# Reading an antibody interface on a *Pseudomonas* stress-induced protein

The target is a stress-induced protein from *Pseudomonas*; the sequence shown may be only one of its domains. The binder is an antibody Fv, made of a heavy and a light variable domain. Residues are numbered sequentially along each chain as shown.

Target sequence: MFDLLKPTLYVRVYRNRMLIRELQAQREQDVHASFSTERLLVGQFNEARVALRQAIKLMLRGKWMSMAPTILVQPMEMTEGGLSQVEERIFHELGAGVGGRRVRVHIGDELNDEAVRRQLDGR

Starting design: VH: QVQLVESGGGVVQPGRSLRLSCAASGFTLSEYEMHWVRQAPGKGLEWVAVMVGVIKFTDYVDSVKGRFTISRDNSKNTLYLQMNRLRAEDTAVYYCARDDVTKDEDGILDDFNGLDVWGQGTTVTVSS VL: DIQMTQSPSSLSASVGDRVTITCRASQGISNYLGWYQQKPGKAPKRLIYAASTLDSGVPSRFSGSGSGTEFTLTISSVQPEDFVTYYCLQYFALPYTFGGGTKVEIK

Here is the predicted structure of the unmutated complex.
Amino acid sequence: MFDLLKPTLYVRVYRNRMLIRELQAQREQDVHASFSTERLLVGQFNEARVALRQAIKLMLRGKWMSMAPTILVQPMEMTEGGLSQVEERIFHELGAGVGGRRVRVHIGDELNDEAVRRQLDGR
Amino acid sequence: QVQLVESGGGVVQPGRSLRLSCAASGFTLSEYEMHWVRQAPGKGLEWVAVMVGVIKFTDYVDSVKGRFTISRDNSKNTLYLQMNRLRAEDTAVYYCARDDVTKDEDGILDDFNGLDVWGQGTTVTVSS
Amino acid sequence: DIQMTQSPSSLSASVGDRVTITCRASQGISNYLGWYQQKPGKAPKRLIYAASTLDSGVPSRFSGSGSGTEFTLTISSVQPEDFVTYYCLQYFALPYTFGGGTKVEIK
């Protein structure tokens, strides 16, 4: 019952684009903003944060129980050779900066809904 | 002088496509949440679709998901509704409308007050 | 989706009468409720937003009340131009939904 009221979001980050999936509602939203630079997938942090926060606010608009979401953030580009600790921190701060109650960063292959839940629950 | 003008309505056969336009003047369309609302002959109002311009957020009433696409051209300050695989039940007057919104400290659309500006409507008739 | 039940579907009134129209939401919508007037062949016009705030240029004989799930539009003294159709709109959540409408008729 309460798990159905707690939003779970899967955020895939691309160059100047984020694809946001709300697992409970089975919906996705594609959003665009100018946050990438030549060297960093998220170089303009506030641009990414504002765009993501706006998208989440619209997606969760009117939810009966407005609870802080659980968010998995996955960079989908510029991950060759792995991420530095600083880069991983940036993605974690992106999820936290938009009001994520629990935030995890995933690097690797795209996940299905069940795998997303396991990543967030396995802490 | 804020104004919305719809165009592109007409009579089409089921299964065909039609694109509606909504030209905005007196305000910048991309700064607002924009909607399509329709009214079947002799019936009430039905919300159809929304676009939030800054981040290209879109949403649709279930009956048109996968068939209708809302979009815009900022250089023409014009909103569009691409309607594919039209059905008889899509027959209606189609209005575009502006949501009355304000922004918070981050520029995020926050305070919604409903649809304050409406166009005159354009009629779509789907019949064999 | 939030269902808006608007009543009555039609009513008859004489000029000067007090008219009351109600909308009930299937769940709480706070004050995210608007009232719209539609004349035949015309687009809807917003009368009231935030359940009770009168829109600019709307005559003071119109008023709105309520919050949560129960909302009322009142016309304190109906004028000849008020014999048209009225809709409520919830804009609390997507999809936005309208009430079924109330046609106010002369007599």

The structures and outcomes below were all computed; nobody measured binding.

## The site

The binder sat on a helical surface of the target, running from R49 to M65, and on a neighboring strand, from R27 to H32. The site was rich in positive charge: R27, R49, R53, K57, R61 and K63. Between the charges lay greasier ground, including V31, V50, A51, A55, L58 and M59.

The starting design answered both features. Heavy E33, D59, D104, D106 and D110 formed salt bridges with target arginines and lysines. Heavy I55 and F57 packed into the greasy patches, heavy F112 and light Y96 lay against target R61, and light F92 covered target G62. Each mutant below was compared with the best design so far, at first this one.

## Heavy F57→L / heavy L109→F

Heavy F57→L / L109→F was evaluated for its effect on binding to the target, and the predicted call is neutral. F57 had packed on target Q29, L58 and M59; L57 packed on V31, Q54, A55 and L58 instead. At 109, the backbone hydrogen bond moved from target Q54 to K57. Both new side chains stayed hydrophobic, which may be why little changed. The best design so far stayed as it was.

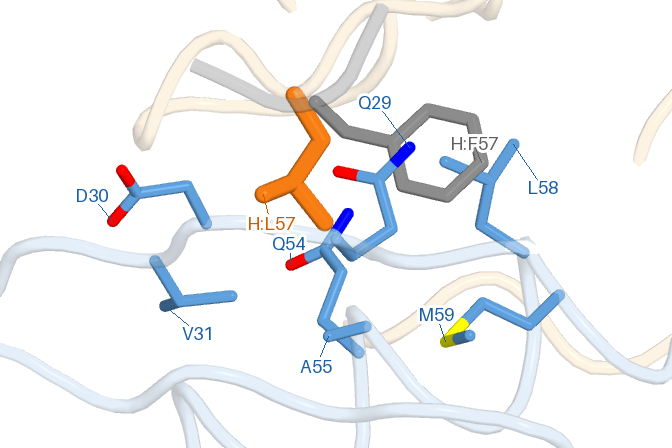
Heavy F57→L, with the old side chain in gray, the new one in orange and target residues, including Q29, L58 and M59, in blue. These views use one predicted model apiece and draw its polar contacts as dashes; only those that persist from model to model count as bonds in the text.

## Heavy D99→W / heavy D106→W

Adding heavy D99→W / D106→W should make binding far weaker, according to the prediction. D99 had no steady target contact, but D106 had formed salt bridges with target R49 and R53. The model could not place the mutant reliably, so its new contacts are unknown. Tryptophan carries no charge to pair with those arginines, a likely part of the problem, though the two substitutions were not separated. The mutant was set aside.

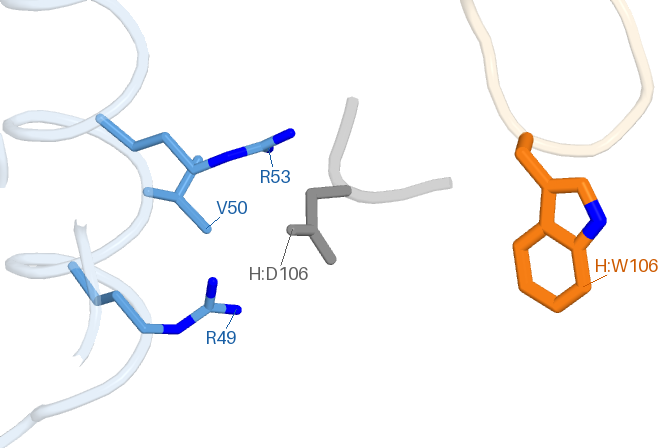
Heavy D106→W laid onto the earlier design's pose, near target R49, V50 and R53.

## Heavy F57→R / light Y91→R

Note on heavy F57→R / light Y91→R: predicted binding goes down, and by a large margin. F57 had packed on target Q29, L58 and M59, while light Y91 had made a backbone hydrogen bond to R61. No trustworthy placement emerged for either arginine. Both substitutions brought positive charge to an already positive site, so repulsion is a reasonable inference, but the pair cannot be untangled. The best design so far was unchanged.

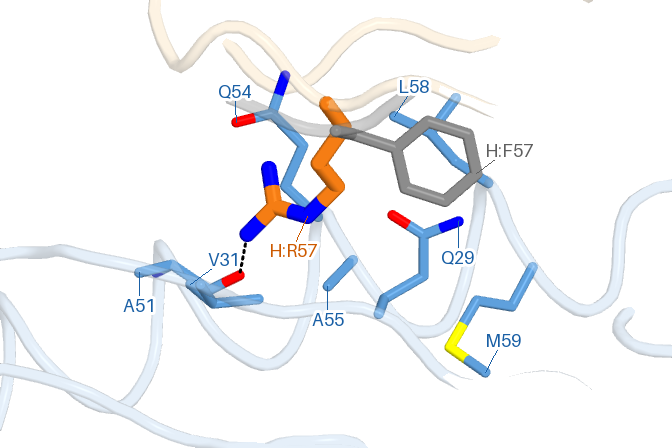
Heavy F57→R, with target residues including Q29, L58 and M59.

## Heavy D59→E

For the heavy D59→E variant, we'd expect binding to be on par with that of the best design so far. D59 had formed a salt bridge with target R27. E59, with the same charge on a longer side chain, made a hydrogen bond to target Q29 instead. One polar contact replaced another, which may explain the near-tie. The substitution was not carried forward.

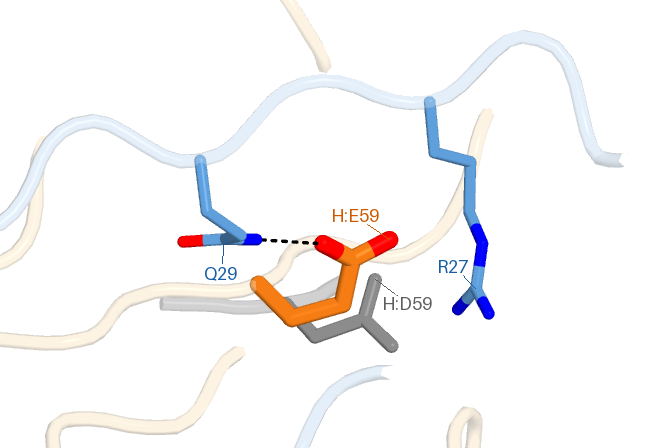
Heavy D59→E beside target R27 and Q29.

## Heavy L109→P / heavy F112→I

Swap in heavy L109→P / F112→I and the binder ends up a weaker one, by prediction. At 109, the backbone hydrogen bond moved from target Q54 to K57. I112 still packed on target R61, as F112 had, but light Y96 no longer did. Heavy D104 gained a salt bridge with target K57, evidently not enough to compensate. Isoleucine lacks the flat aromatic face that phenylalanine could offer R61, a possible reason, though either substitution could be to blame. The starting design remained the best.

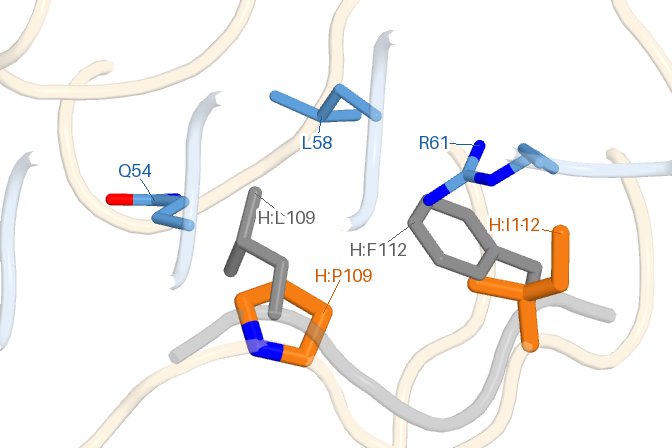
Heavy L109→P and F112→I, with target Q54, L58 and R61.

## Heavy E31→D / heavy I108→V

Heavy E31→D / I108→V was evaluated for its effect on binding to the target, and the predicted call is favorable. Residue 31 had no steady target contact before or after. I108 had packed on target V50, R53 and Q54; the smaller V108 kept R53 and Q54 but lost V50. The contacts don't explain a gain, and the pair leaves the credit unassigned. Both substitutions were carried forward in a new best design.

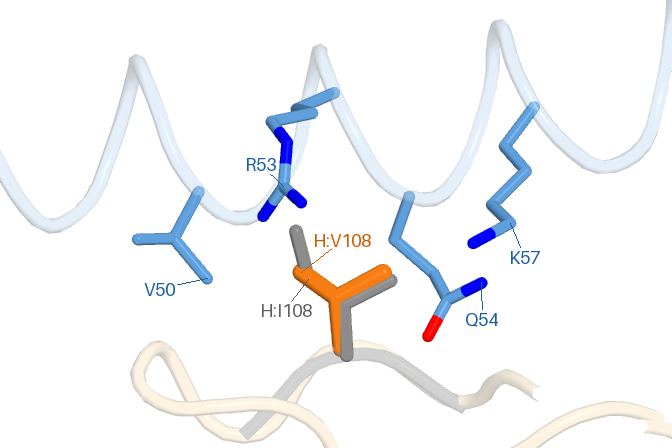
Heavy I108→V, with target V50, R53, Q54 and K57.

## Light F92→H

Adding light F92→H to the binder should make binding no different, according to the prediction. F92 had packed on target G62. H92 kept that packing and added a side-chain hydrogen bond to the backbone of G62. Histidine is aromatic but more polar than phenylalanine, so the new bond may have been offset by a less greasy contact. The best design so far kept F92.

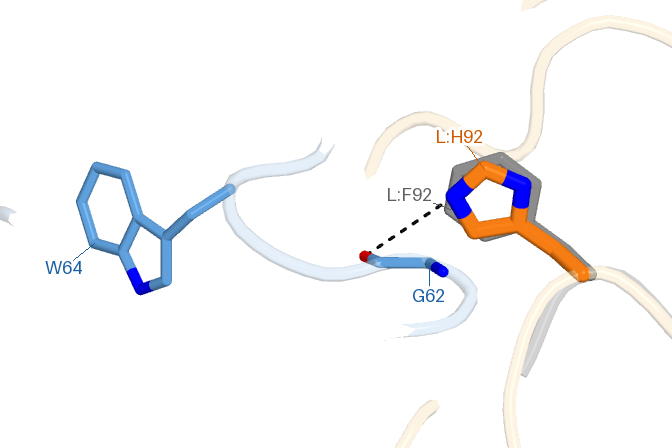
Light F92→H beside target G62 and W64.

## Light Y32→F

Note on light Y32→F: predicted binding goes up. Y32 had no steady target contact, whereas F32 packed on target G62. Around it, heavy D99 gained a salt bridge with target R61, light L94 packed on R61, and light F92 reached K63. Removing tyrosine's hydroxyl left a less polar ring, which plausibly suited close packing here. As the only substitution, it earns the credit, and it was carried forward.

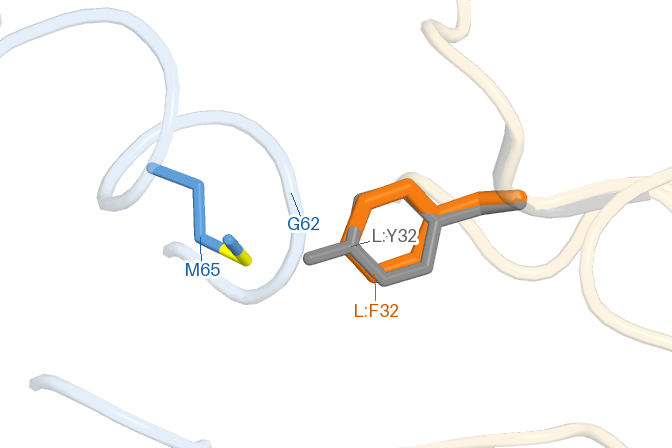
Light Y32→F, with the old binder laid onto the new pose, near target G62 and M65.

## Heavy V108→I / heavy F112→I

For the heavy V108→I / F112→I variant, we'd expect binding to be far weaker than that of the best design so far. I108 packed on target V50, R53 and Q54, where V108 had held only Q54. F112, however, had packed on target K57, L58 and R61, and I112 merely grazed R61. Also gone were heavy D104's salt bridge with R53 and heavy I55's backbone bond with H32. The smaller, non-aromatic residue at 112 is a plausible culprit, but it was not tested alone. Neither substitution was kept.

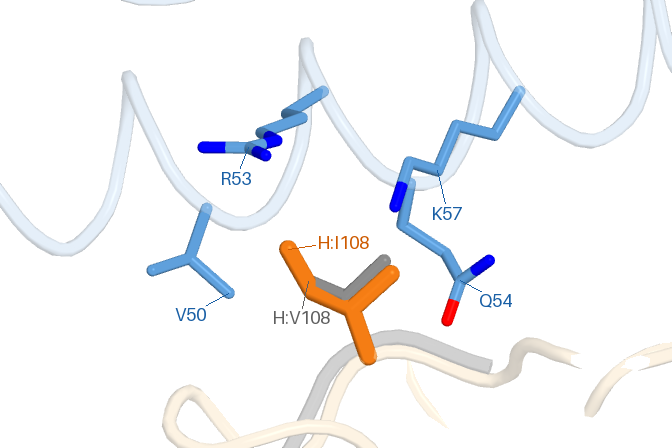
Heavy V108→I, with target V50, R53, Q54 and K57.

## Heavy F57→Y / light F92→Y

Swap in heavy F57→Y / light F92→Y and the binder ends up a weaker one, by prediction. Both tyrosines kept the packing of the phenylalanines they replaced. Y57 added a hydrogen bond to the backbone of target L58, and Y92 added one to target S66. Meanwhile, heavy I55 lost its backbone bond with target H32, and heavy K56 lost its packing there. Placing polar hydroxyls at a greasy contact may have cost more than the new bonds returned. Both phenylalanines stayed.

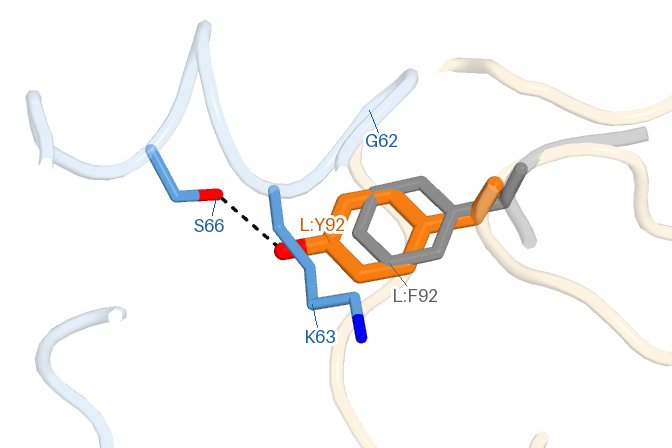
Light F92→Y, with target G62, K63 and S66.

## Heavy V54→S / heavy D59→W

Heavy V54→S / D59→W was evaluated for its effect on binding to the target, and the predicted call is favorable. Residue 54 only brushed target H32 before and after. In the best design so far, D59 had made just slight contact with target R27 and Q29; W59 packed on both. Light D1 also gained a salt bridge with R27. A large aromatic ring can lie against arginine's long side chain, a likely source of the gain, though V54→S came with it. Both were carried forward.

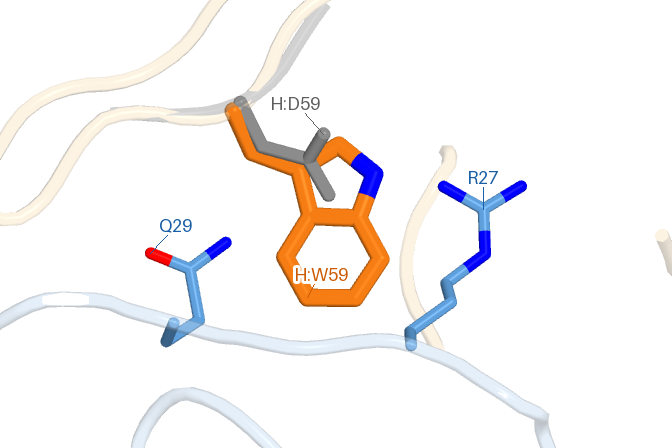
Heavy D59→W against target R27 and Q29.

## Heavy W59→F / heavy V108→I

Adding heavy W59→F / V108→I should make binding no different, according to the prediction. F59 still packed on target R27 but lost Q29, while I108 regained target V50 alongside R53 and Q54. Heavy K65 also came near R27, a like charge. The smaller ring's loss and the larger aliphatic's gain may have roughly cancelled. The best design so far kept W59 and V108.

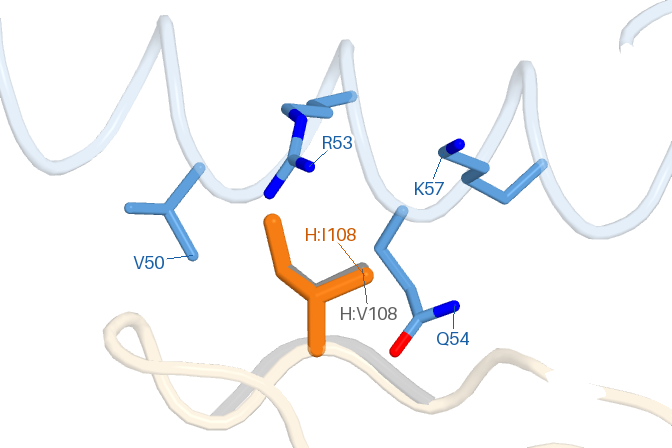
Heavy V108→I in the W59→F background, with target V50, R53, Q54 and K57.

## Heavy I55→V

Note on heavy I55→V: predicted binding goes down. I55 had packed on target V31, A51, Q54 and A55 and shared a backbone hydrogen bond with H32. V55 kept only Q54. Nearby, heavy K56 lost its packing on H32, and heavy W59 lost Q29. Valine is shorter by one carbon, so it probably filled this greasy pocket less well. I55 was retained.

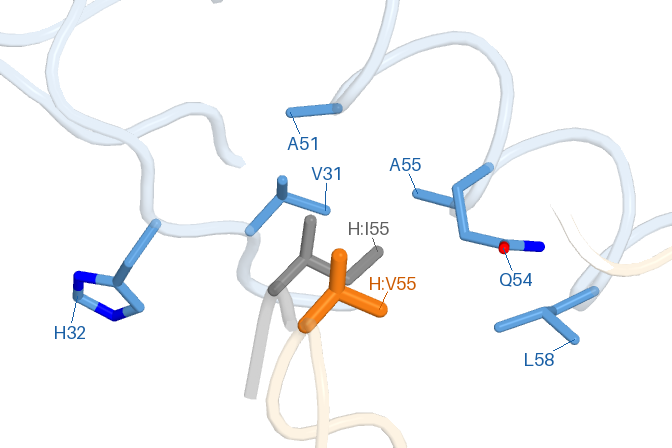
Heavy I55→V, with target residues including V31, H32, A51 and A55.

## Heavy V108→K / heavy F112→I

For the heavy V108→K / F112→I variant, we'd expect binding to be far weaker than that of the best design so far. V108 had packed on target R53 and Q54, and F112 on K57, L58 and R61. The model gave no dependable placement for the replacements. Lysine would bring positive charge close to target R53, an unfavorable match, but the loss of F112 may also have contributed. The mutant was rejected.

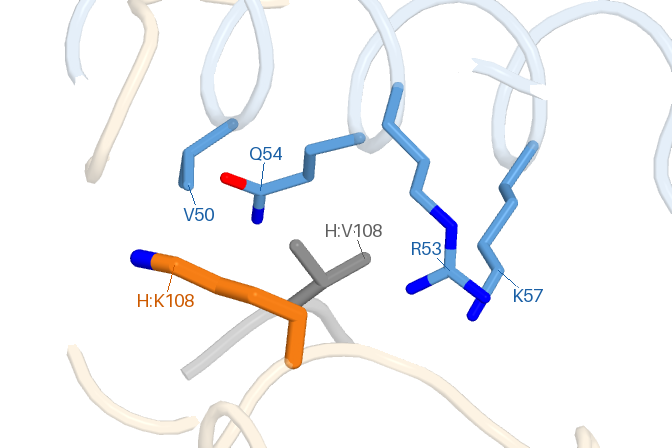
Heavy V108→K, with target V50, R53, Q54 and K57.

## The overall best design

The overall best design carried heavy E31→D, V54→S, D59→W and I108→V, plus light Y32→F. It was predicted to bind far better than the starting design, with a confidently modelled interface.

Final design: VH: QVQLVESGGGVVQPGRSLRLSCAASGFTLSDYEMHWVRQAPGKGLEWVAVMVGSIKFTWYVDSVKGRFTISRDNSKNTLYLQMNRLRAEDTAVYYCARDDVTKDEDGVLDDFNGLDVWGQGTTVTVSS VL: DIQMTQSPSSLSASVGDRVTITCRASQGISNFLGWYQQKPGKAPKRLIYAASTLDSGVPSRFSGSGSGTEFTLTISSVQPEDFVTYYCLQYFALPYTFGGGTKVEIK

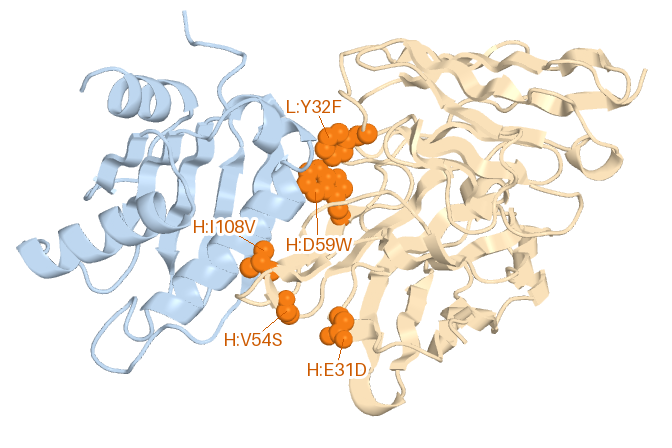
The whole final complex, with the target in pale blue, the binder in pale orange and the side chains that differ from the start as orange spheres.

## What this target wants from a binder

The predictions favor a binder that pairs acids with the target's positive charges and fills the ground between them with hydrophobic side chains. In the final model, heavy E33 and D99 met target R61, D104 met R53, D106 met R49 and R53, and D110 met K57. Replacing D106 along with D99 was costly, so acids are the cautious choice there.

Heavy 55 wants isoleucine; even valine fell short on its own. Heavy 57 seems to want a hydrophobic residue: leucine was tolerated in a pair, while tyrosine and arginine each appeared in losing pairs. Heavy 59 tolerated glutamate in place of aspartate, but the predictions lean toward a broad aromatic against R27.

Heavy 108 suits a small aliphatic. Valine and isoleucine both appeared in good designs, so the choice between them is unsettled; lysine is best avoided. Heavy 112 most likely wants phenylalanine, since isoleucine appeared in three losing mutants, though always with a partner.

On the light chain, phenylalanine at 32 has the clearest support. Position 92 accepted phenylalanine or histidine, while tyrosine there remains doubtful because it was tried only alongside heavy F57→Y. Above all, avoid adding positive charge at this interface, and don't assume that an extra hydrogen bond will improve predicted binding.